Engineer: What is the target, and where does the binder sit?

Analyst: It is TATA-box-binding protein from Thermococcus, possibly a single domain of it. The site is a face of beta strands with adjoining loops. Structures and binding outcomes here are all computed predictions, not measurements.

Engineer: The target sequence is: MLIAMEYKIVNIVVSGHLGSQINLEKLLELDNFSYDPEYYHGGYLRLSNGLSVTIYRTGKYIIPGVKRLEDIEPSFDEMIRYLSKLIDVSNAEKPKIRNLVISGKLEEKLSLEELAIKLPNVEYDPEQFPGLILKFNKSLTVLLFNSGRFVVVGAKSLEEAENAIKKLKKLLKS

The starting binder, a nanobody, is: QVQLVETGGGLVQPGGSLRLSCTASGFAYNMFLTTWYRQAPGKQRELVAVIVSAIDRINYTDSVRGRFTISRDNTKNMVYLQMNSLKPEDTAVYYCNVNLLSSWGQGTQVTVSS

Backbone model:
């Protein structure tokens, strides 16, 4: 029975706010923190899982490059554990997903030329980009390649990304 | 916000080589899609090469296939364009674009002149 559309998470970017302004120079007391305002106005906290948290003096924090949803909360907890040694983070927001990117492959090769004729509101100009670009809304985009490979960009949840795949399949069948 | 910086251009004789670099600086950023374009004076910008790391796909325009190589260094968050066997028709400003960002860097000038 199963029509397998295998996909994987390529990248998750999460962010939130620590609840107050941050003295980034104070955080240099941590061995795993780096900050050089001559180079960049944010600081970087290296986590044990290899991720780096970017922290701004406004209290904003960003954790890019997360590969699994289940790594989000532990990464946040680890960040809080380091920061709490030096600053008050009792009001820190839990992270929110800002961009979830998945890739996958449909079961068949595609004629992007035929799809560009058939489907409304798609961008396909192989002289400028080899893939067909489907914009489902301002933040949600699907890149589709003739091999059947696809990339979903801009989802705010896995459910939204999976719904984009379902929508893609429906468009391809009609 | 991500800043795009192209480097590595210069003046080179026909048959020479240059290596261009594309970096995205700012908060930590993962390049899953990088495209190189070039624009000669008075001409339309044209695609040169693309790497879609998310699906392990690399494409080249026909005029550079076999001479240019696009590659990525995940540890340095950099993408390179190695340009070998350069010809006068490769003379242009070269631009990179990453992750469907709408902004462009200043580009890097490549001049191939005998």
């Amino acid at each position: 029975m199963l029509i397998a559309m295998e996909y994987k998470i390529v990248n998750i970017v999460v962010s939130g706010h620590l609840g107050s302004q941050i003295n980034l120079e104070k955080l240099l007391e941590l061995d795993n923190f780096s900050y050089d305002p001559e180079y960049y106005h944010g600081g970087y906290l290296r986590l044990s899982n290899g991720l780096s948290v970017t922290i701004y003096r406004t209290g904003k924090y960003i954790i890019p490059g997360v590969k699994r949803l289940e790594d989000i909360e532990p990464s946040f907890d680890e960040m809080i554990r380091y920061l709490s040694k030096l600053i008050d983070v009792s009001n820190a927001e839990k992270p929110k997903i800002r961009n979830l990117v998945i890739s996958g492959k449909l079961e068949e090769k595609l004629s992007l030329e035929e799809l560009a004729i058939k489907l409304p509101n798609v961008e396909y100009d192989p002289e400028q980009f080899p893939g067909l670009i489907l914009k489902f809304n301002k933040s949600l985009t699907v890149l589709l390649f003739n091999s059947g490979r696809f990339v979903v960009v801009g989802a705010k949840s896995l459910e939204e990304a999976e719904n984009a795949i379902k929508k893609l399949k429906k468009l391809l069948k009609s | 916000q991500v800043q795009l910086v192209e480097t590595g251009g210069g003046l080179v004789q026909p048959g020479g080589s240059l290596r261009l670099s594309c970096t995205a600086s700012g908060f930590a950023y993962n390049m899953f899609l990088t495209t190189w374009y070039r624009q000669a004076p008075g001409k339309q910008r044209e695609l040169v090469a693309v790497i879609v790391s998310a699906i392990d796909r690399i494409n080249y325009t026909d005029s550079v296939r076999g001479r240019f190589t696009i590659s990525r260094d995940n540890t340095k968050n950099m993408v390179y364009l190695q340009m070998n066997s350069l010809k006068p028709e490769d003379t242009a400003v070269y631009y990179c674009n990453v992750n469907l960002l709408s902004s462009w860097g200043q580009g890097t000038q490549v001049t191939v002149s005998s």

Numbering runs sequentially along each chain, without an antibody scheme. What touches what?

Analyst: In the nanobody's CDR1, F27 rests on target I62, F32 on target V101 and V153, and L33 on target F129. Its CDR2 covers target V10, P130, F145, R149 and V151, while its framework residues Y37, R45 and L47 meet target Q128.

Engineer: Every substitution is in the nanobody, made on the incumbent, the best design so far. What about A to R at position 54 and L to F at 100?

Analyst: The predicted effect is strongly negative. A54 lies against target V10 and V151, its backbone hydrogen-bonded to target S103, while L100 in CDR3 grazes target T141 and L143. Either larger side chain might crowd the interface, but the candidate has no reliable pose to inspect.

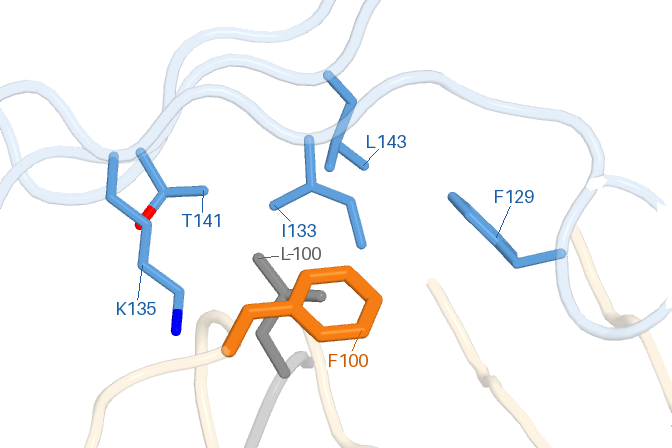
L to F at 100, old side chain gray and new orange, with target residues including F129, T141 and L143 in blue. Each close-up shows one of several predicted models, with close polar atoms joined by dashes; the discussion ignores those that don't recur across predictions.

Engineer: And A to S at 54, I to M at 55 and L to N at 100?

Analyst: The modelled interface deteriorates sharply, leaving no dependable pose. I55 normally packs against target F145 and R149. Losing its branched shape could matter, as could the added polarity at the other two positions.

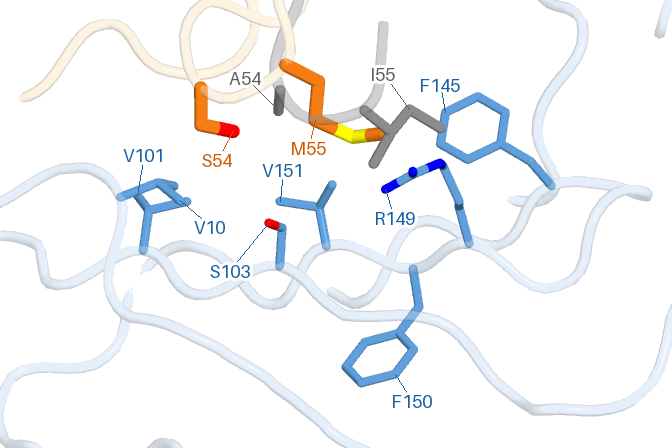
I to M at 55 and A to S at 54, near target V10, S103, F145 and R149.

Engineer: How about F to L at 27, T to Y at 35 and I to W at 55?

Analyst: This is computed to be highly unfavorable. It removes the ring lying on target I62 and adds bulk beside target F129 and F145. The candidate's placement is too uncertain to separate those effects.

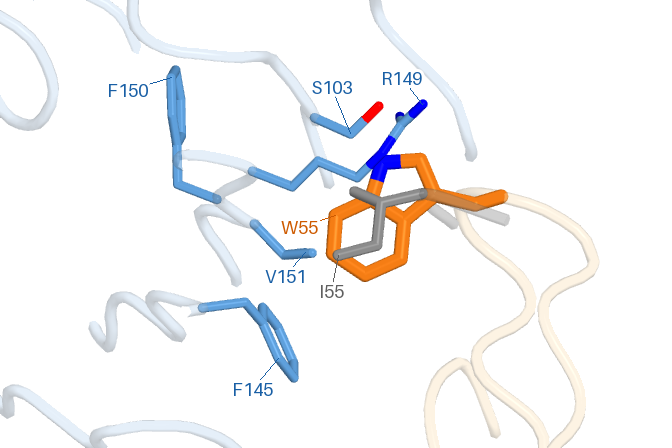
I to W at 55, beside target F145, R149 and V151.

Engineer: Take V to I at both 50 and 52, with R to Q at 57.

Analyst: Predicted affinity is essentially unchanged, so the starting design stays. I50 reaches target F129 as well as P130, and I52 retains target F145. Q57 loses the arginine's contact with that ring. The nanobody gains contacts with target Y39 and Y40, but its Y37 stops packing on target Q128, so gains and losses may cancel.

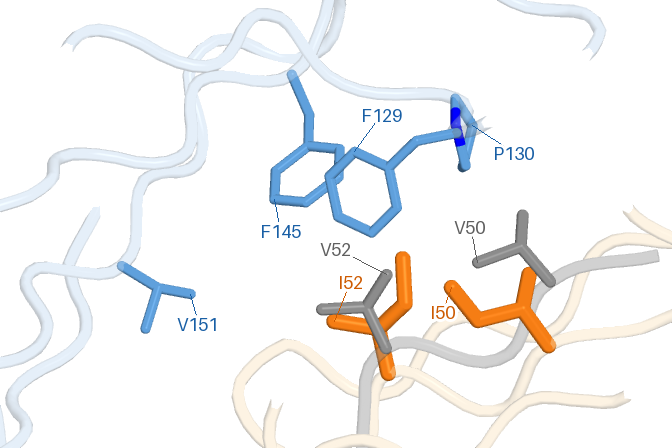
V to I at 50 and 52, with target F129, P130 and F145.

Engineer: What follows from N to V at 30, L to I at 33 and A to P at 54?

Analyst: The modelled interface improves, and all three enter the incumbent. V30 packs against target N11 and P64, where asparagine made only glancing contacts. I33 adds target L143 to F129, and P54 keeps target V10 and V151 while probably stiffening its loop. Nanobody V52 and L100 also settle onto target F129. Closer nonpolar packing is a plausible cause, though the credit is shared.

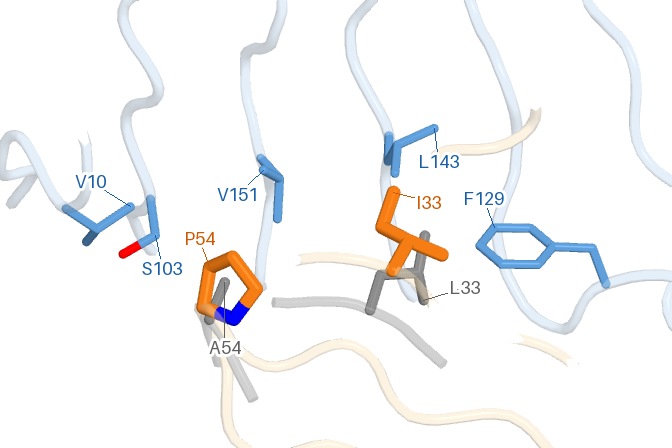
A to P at 54 and L to I at 33, among target V10, V151, F129 and L143.

Engineer: What of A to D at 28 and L to G at 100?

Analyst: Predicted affinity decreases steeply, and no credible pose emerges. A28 brushes target I62 and P64, an awkward place to bury a charge. Glycine deletes a side chain that now contacts target F129, I133 and L143. Either could be costly.

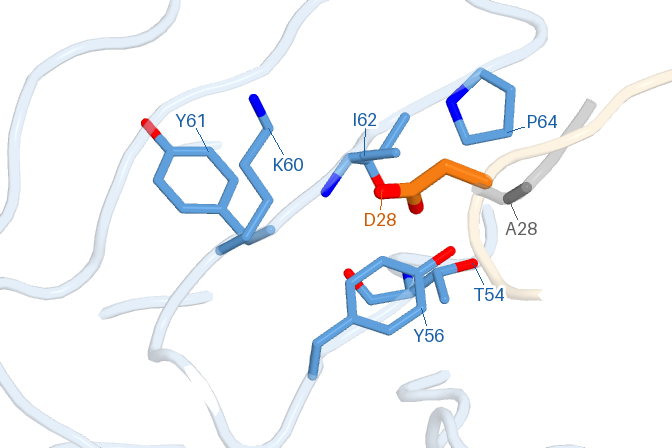
A to D at 28, overlaid on the earlier design's pose near target T54, Y56, I62 and P64.

Engineer: Consider G to W at 26 and I to V at 55.

Analyst: The pair is predicted to impair binding severely. The G26 backbone hydrogen-bonds to target Y40 and Y56, whereas W26 makes no lasting contact. The shorter V55 leaves target F145 and R149 and only skims target S103 and V151. Nanobody V30 and P54 lose packing too, suggesting both loops are disturbed.

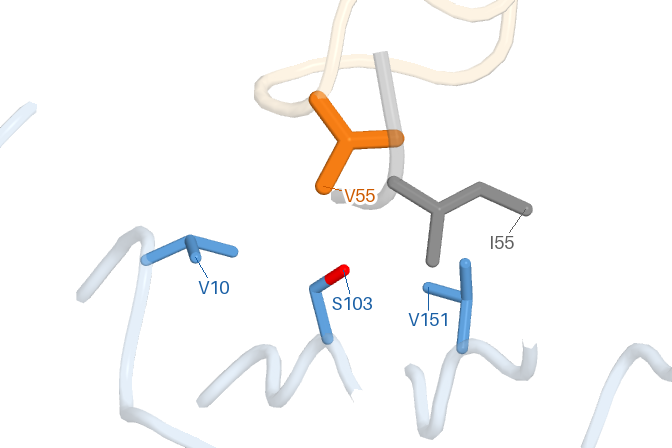
I to V at 55, with the old binder overlaid on the new pose near target V10, S103 and V151.

Engineer: And V to S at 30, I to F at 33 and R to M at 57?

Analyst: The predicted effect is negative. S30 trades packing for hydrogen bonds to target N11 and the G65 backbone. F33 additionally reaches target V153, and M57 target P130. However, nanobody F32 and N59 lose those same partners, and the R45 backbone loses its bond to target Q128. The new contacts may largely displace existing ones.

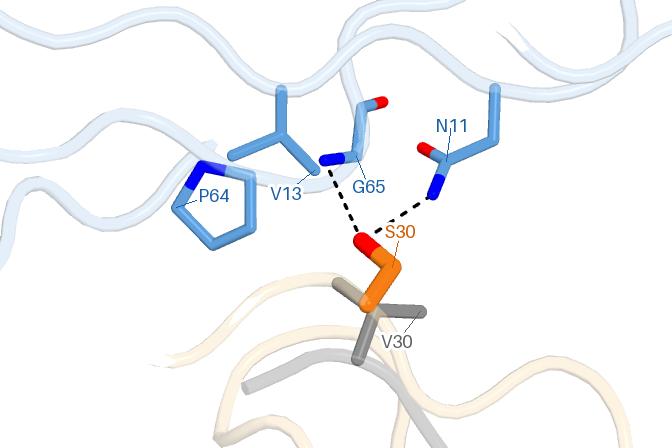
V to S at 30, beside target N11, P64 and G65.

Engineer: How do F to L at 32 and I to K at 55 fare?

Analyst: The modelled interface deteriorates greatly, with no trustworthy pose. Leucine offers less surface than the ring covering target V101 and V153. Lysine puts a positive charge near target R149, which could repel it, but this candidate cannot distinguish the two effects.

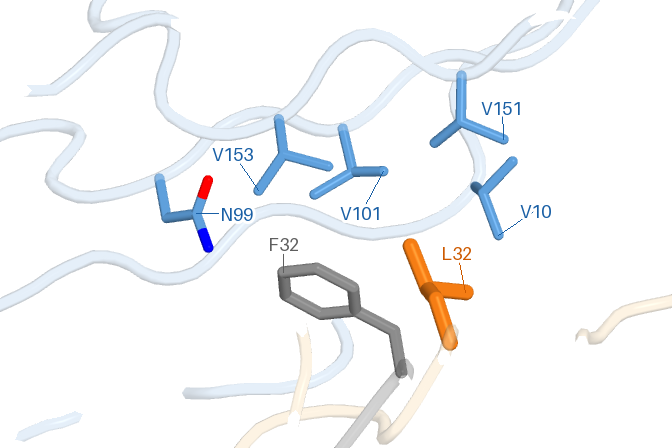
F to L at 32, facing target V101, V151 and V153.

Engineer: What about V to T at 30 and R to E at 57?

Analyst: Predicted affinity decreases. Threonine resembles valine in shape, yet only grazes target N11, V13 and P64. E57 keeps target F145 and hydrogen-bonds to target S147, but nanobody V52 loses target F129. The added bond apparently does not repay the looser packing.

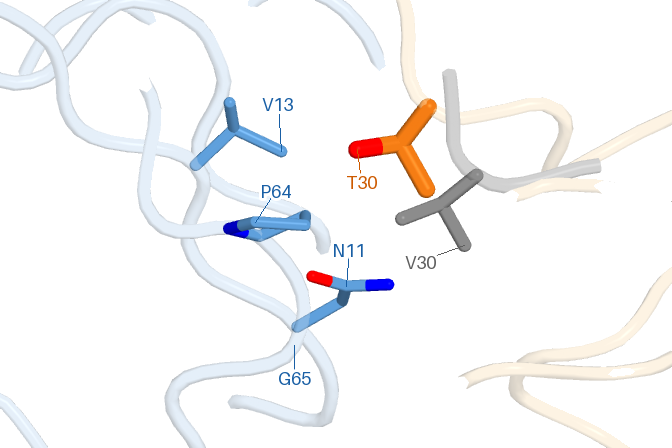
V to T at 30, near target N11, V13 and P64.

Engineer: Suppose V to S at 30, V to Y at 52 and I to T at 55.

Analyst: That is computed to be very unfavorable, and the pose is unresolved. Two nonpolar contacts become more polar, while tyrosine may be too big for valine's place against target F129 and F145.

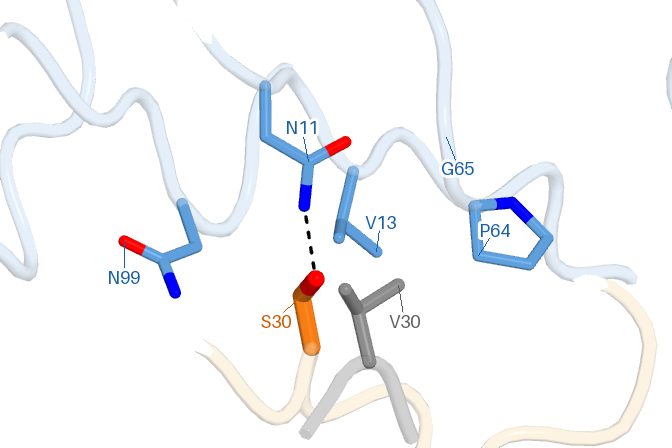
V to S at 30, with target N11, V13, P64 and G65.

Engineer: Then V to G at 30, P to D at 54 and R to D at 57?

Analyst: These are predicted to impair binding. D54 forms a salt bridge with target K67 but gives up target V151. G30 loses valine's packing, and D57 hardly reaches target F145. The nanobody shifts and loses framework contacts with target Q128, which may outweigh the charge pairing.

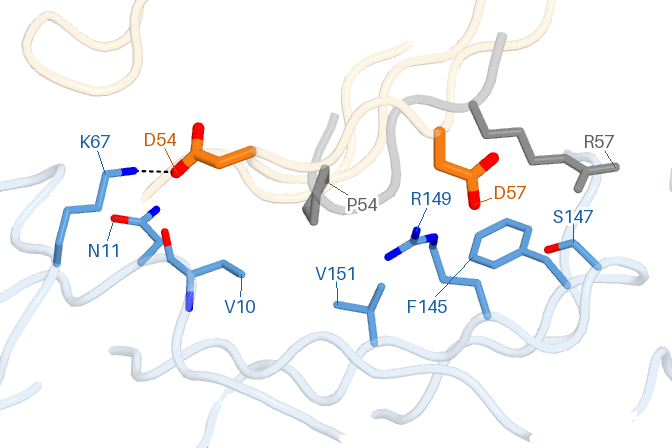
P to D at 54 and R to D at 57, with target V10, K67, F145 and V151.

Engineer: How about V to W at 50 and R to L at 57?

Analyst: The predicted effect is heavily negative. Both keep their partners, target F129 and P130 for W50 and target F145 for L57. Yet the pose moves, pulling nanobody R45 and L47 off target Q128, and F32 off target V101. Tryptophan's bulk may be forcing that movement.

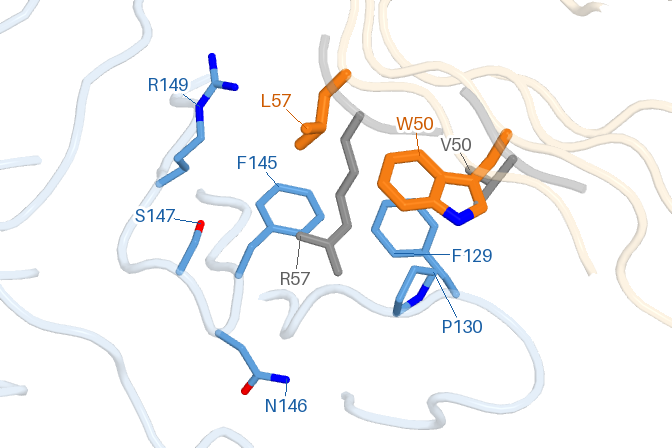
R to L at 57 and V to W at 50, near target F129, P130 and F145.

Engineer: What happens with T to S at 35 and V to I at 52?

Analyst: Predicted affinity increases, and the incumbent takes both. S35 drops a marginal contact with target F129, while I52 keeps target F129 and F145. Nanobody Y29 gains target V13, and R57 leaves target F145. Isoleucine may fill the space better, but it also appears in the earlier neutral candidate, so context probably matters.

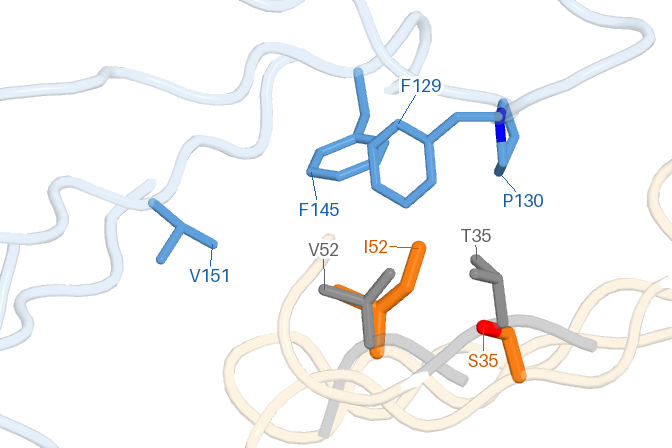
V to I at 52 and T to S at 35, beside target F129, P130 and F145.

Engineer: And A to F at 28, I to Y at 52 and N to F at 59?

Analyst: The modelled interface deteriorates drastically, without a convincing pose. Three rings replace smaller side chains resting on target I62, F129, F145 and P130, so crowding is a reasonable guess.

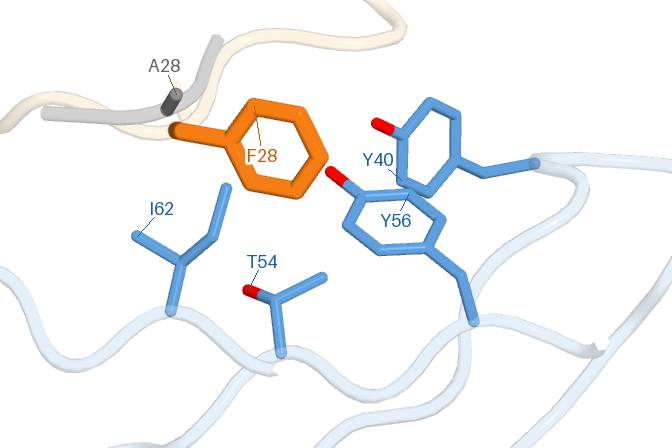
A to F at 28, overlaid on the earlier design's pose near target Y40, Y56 and I62.

Engineer: What about A to V at 28 and F to L at 32?

Analyst: The pair is computed to be favorable, and both are kept. V28 packs on target Y40, whereas alanine contacts target I62. L32 retains target V101 but loses V153. The contacts alone do not explain the gain. Since leucine is tolerated here, K55 becomes the likelier problem in their earlier pairing.

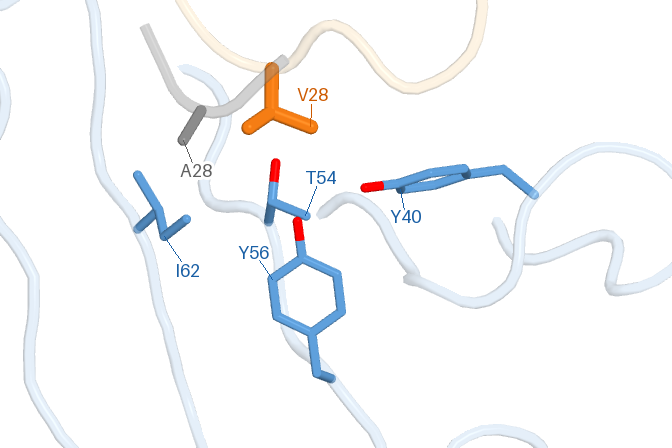
A to V at 28, among target Y40, T54, Y56 and I62.

Engineer: Which design is best overall?

Analyst: That one, with a confidently modelled interface and predicted binding far better than the start. It carries V28, V30, L32, I33, S35, I52 and P54: QVQLVETGGGLVQPGGSLRLSCTASGFVYVMLITSWYRQAPGKQRELVAVIISPIDRINYTDSVRGRFTISRDNTKNMVYLQMNSLKPEDTAVYYCNVNLLSSWGQGTQVTVSS

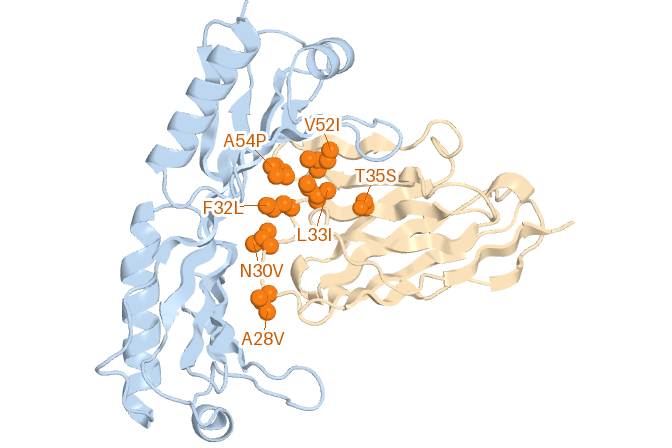
The final complex, target pale blue and nanobody pale orange, with side chains that differ from the start as orange spheres.

Engineer: So what does this target want from a binder?

Analyst: The predictions favor compact nonpolar side chains. In CDR1, that means valines at 28 and 30 against target Y40 and N11, L32 on target V101, and I33 on target F129. In CDR2, it means V50 on target P130, I52 against target F129 and F145, and P54 on target V10 and V151.

They also favor keeping nanobody I55 on target F145 and R149, L100 on target F129, and framework Y37, R45 and L47 around target Q128. Every candidate altering 55 or 100 fares far worse, though always alongside other substitutions. With that same caveat, the predictions argue against large rings at binder positions 26, 28, 50 and 52, polar residues or glycine at 30, and new hydrogen bonds or salt bridges gained at the expense of packing.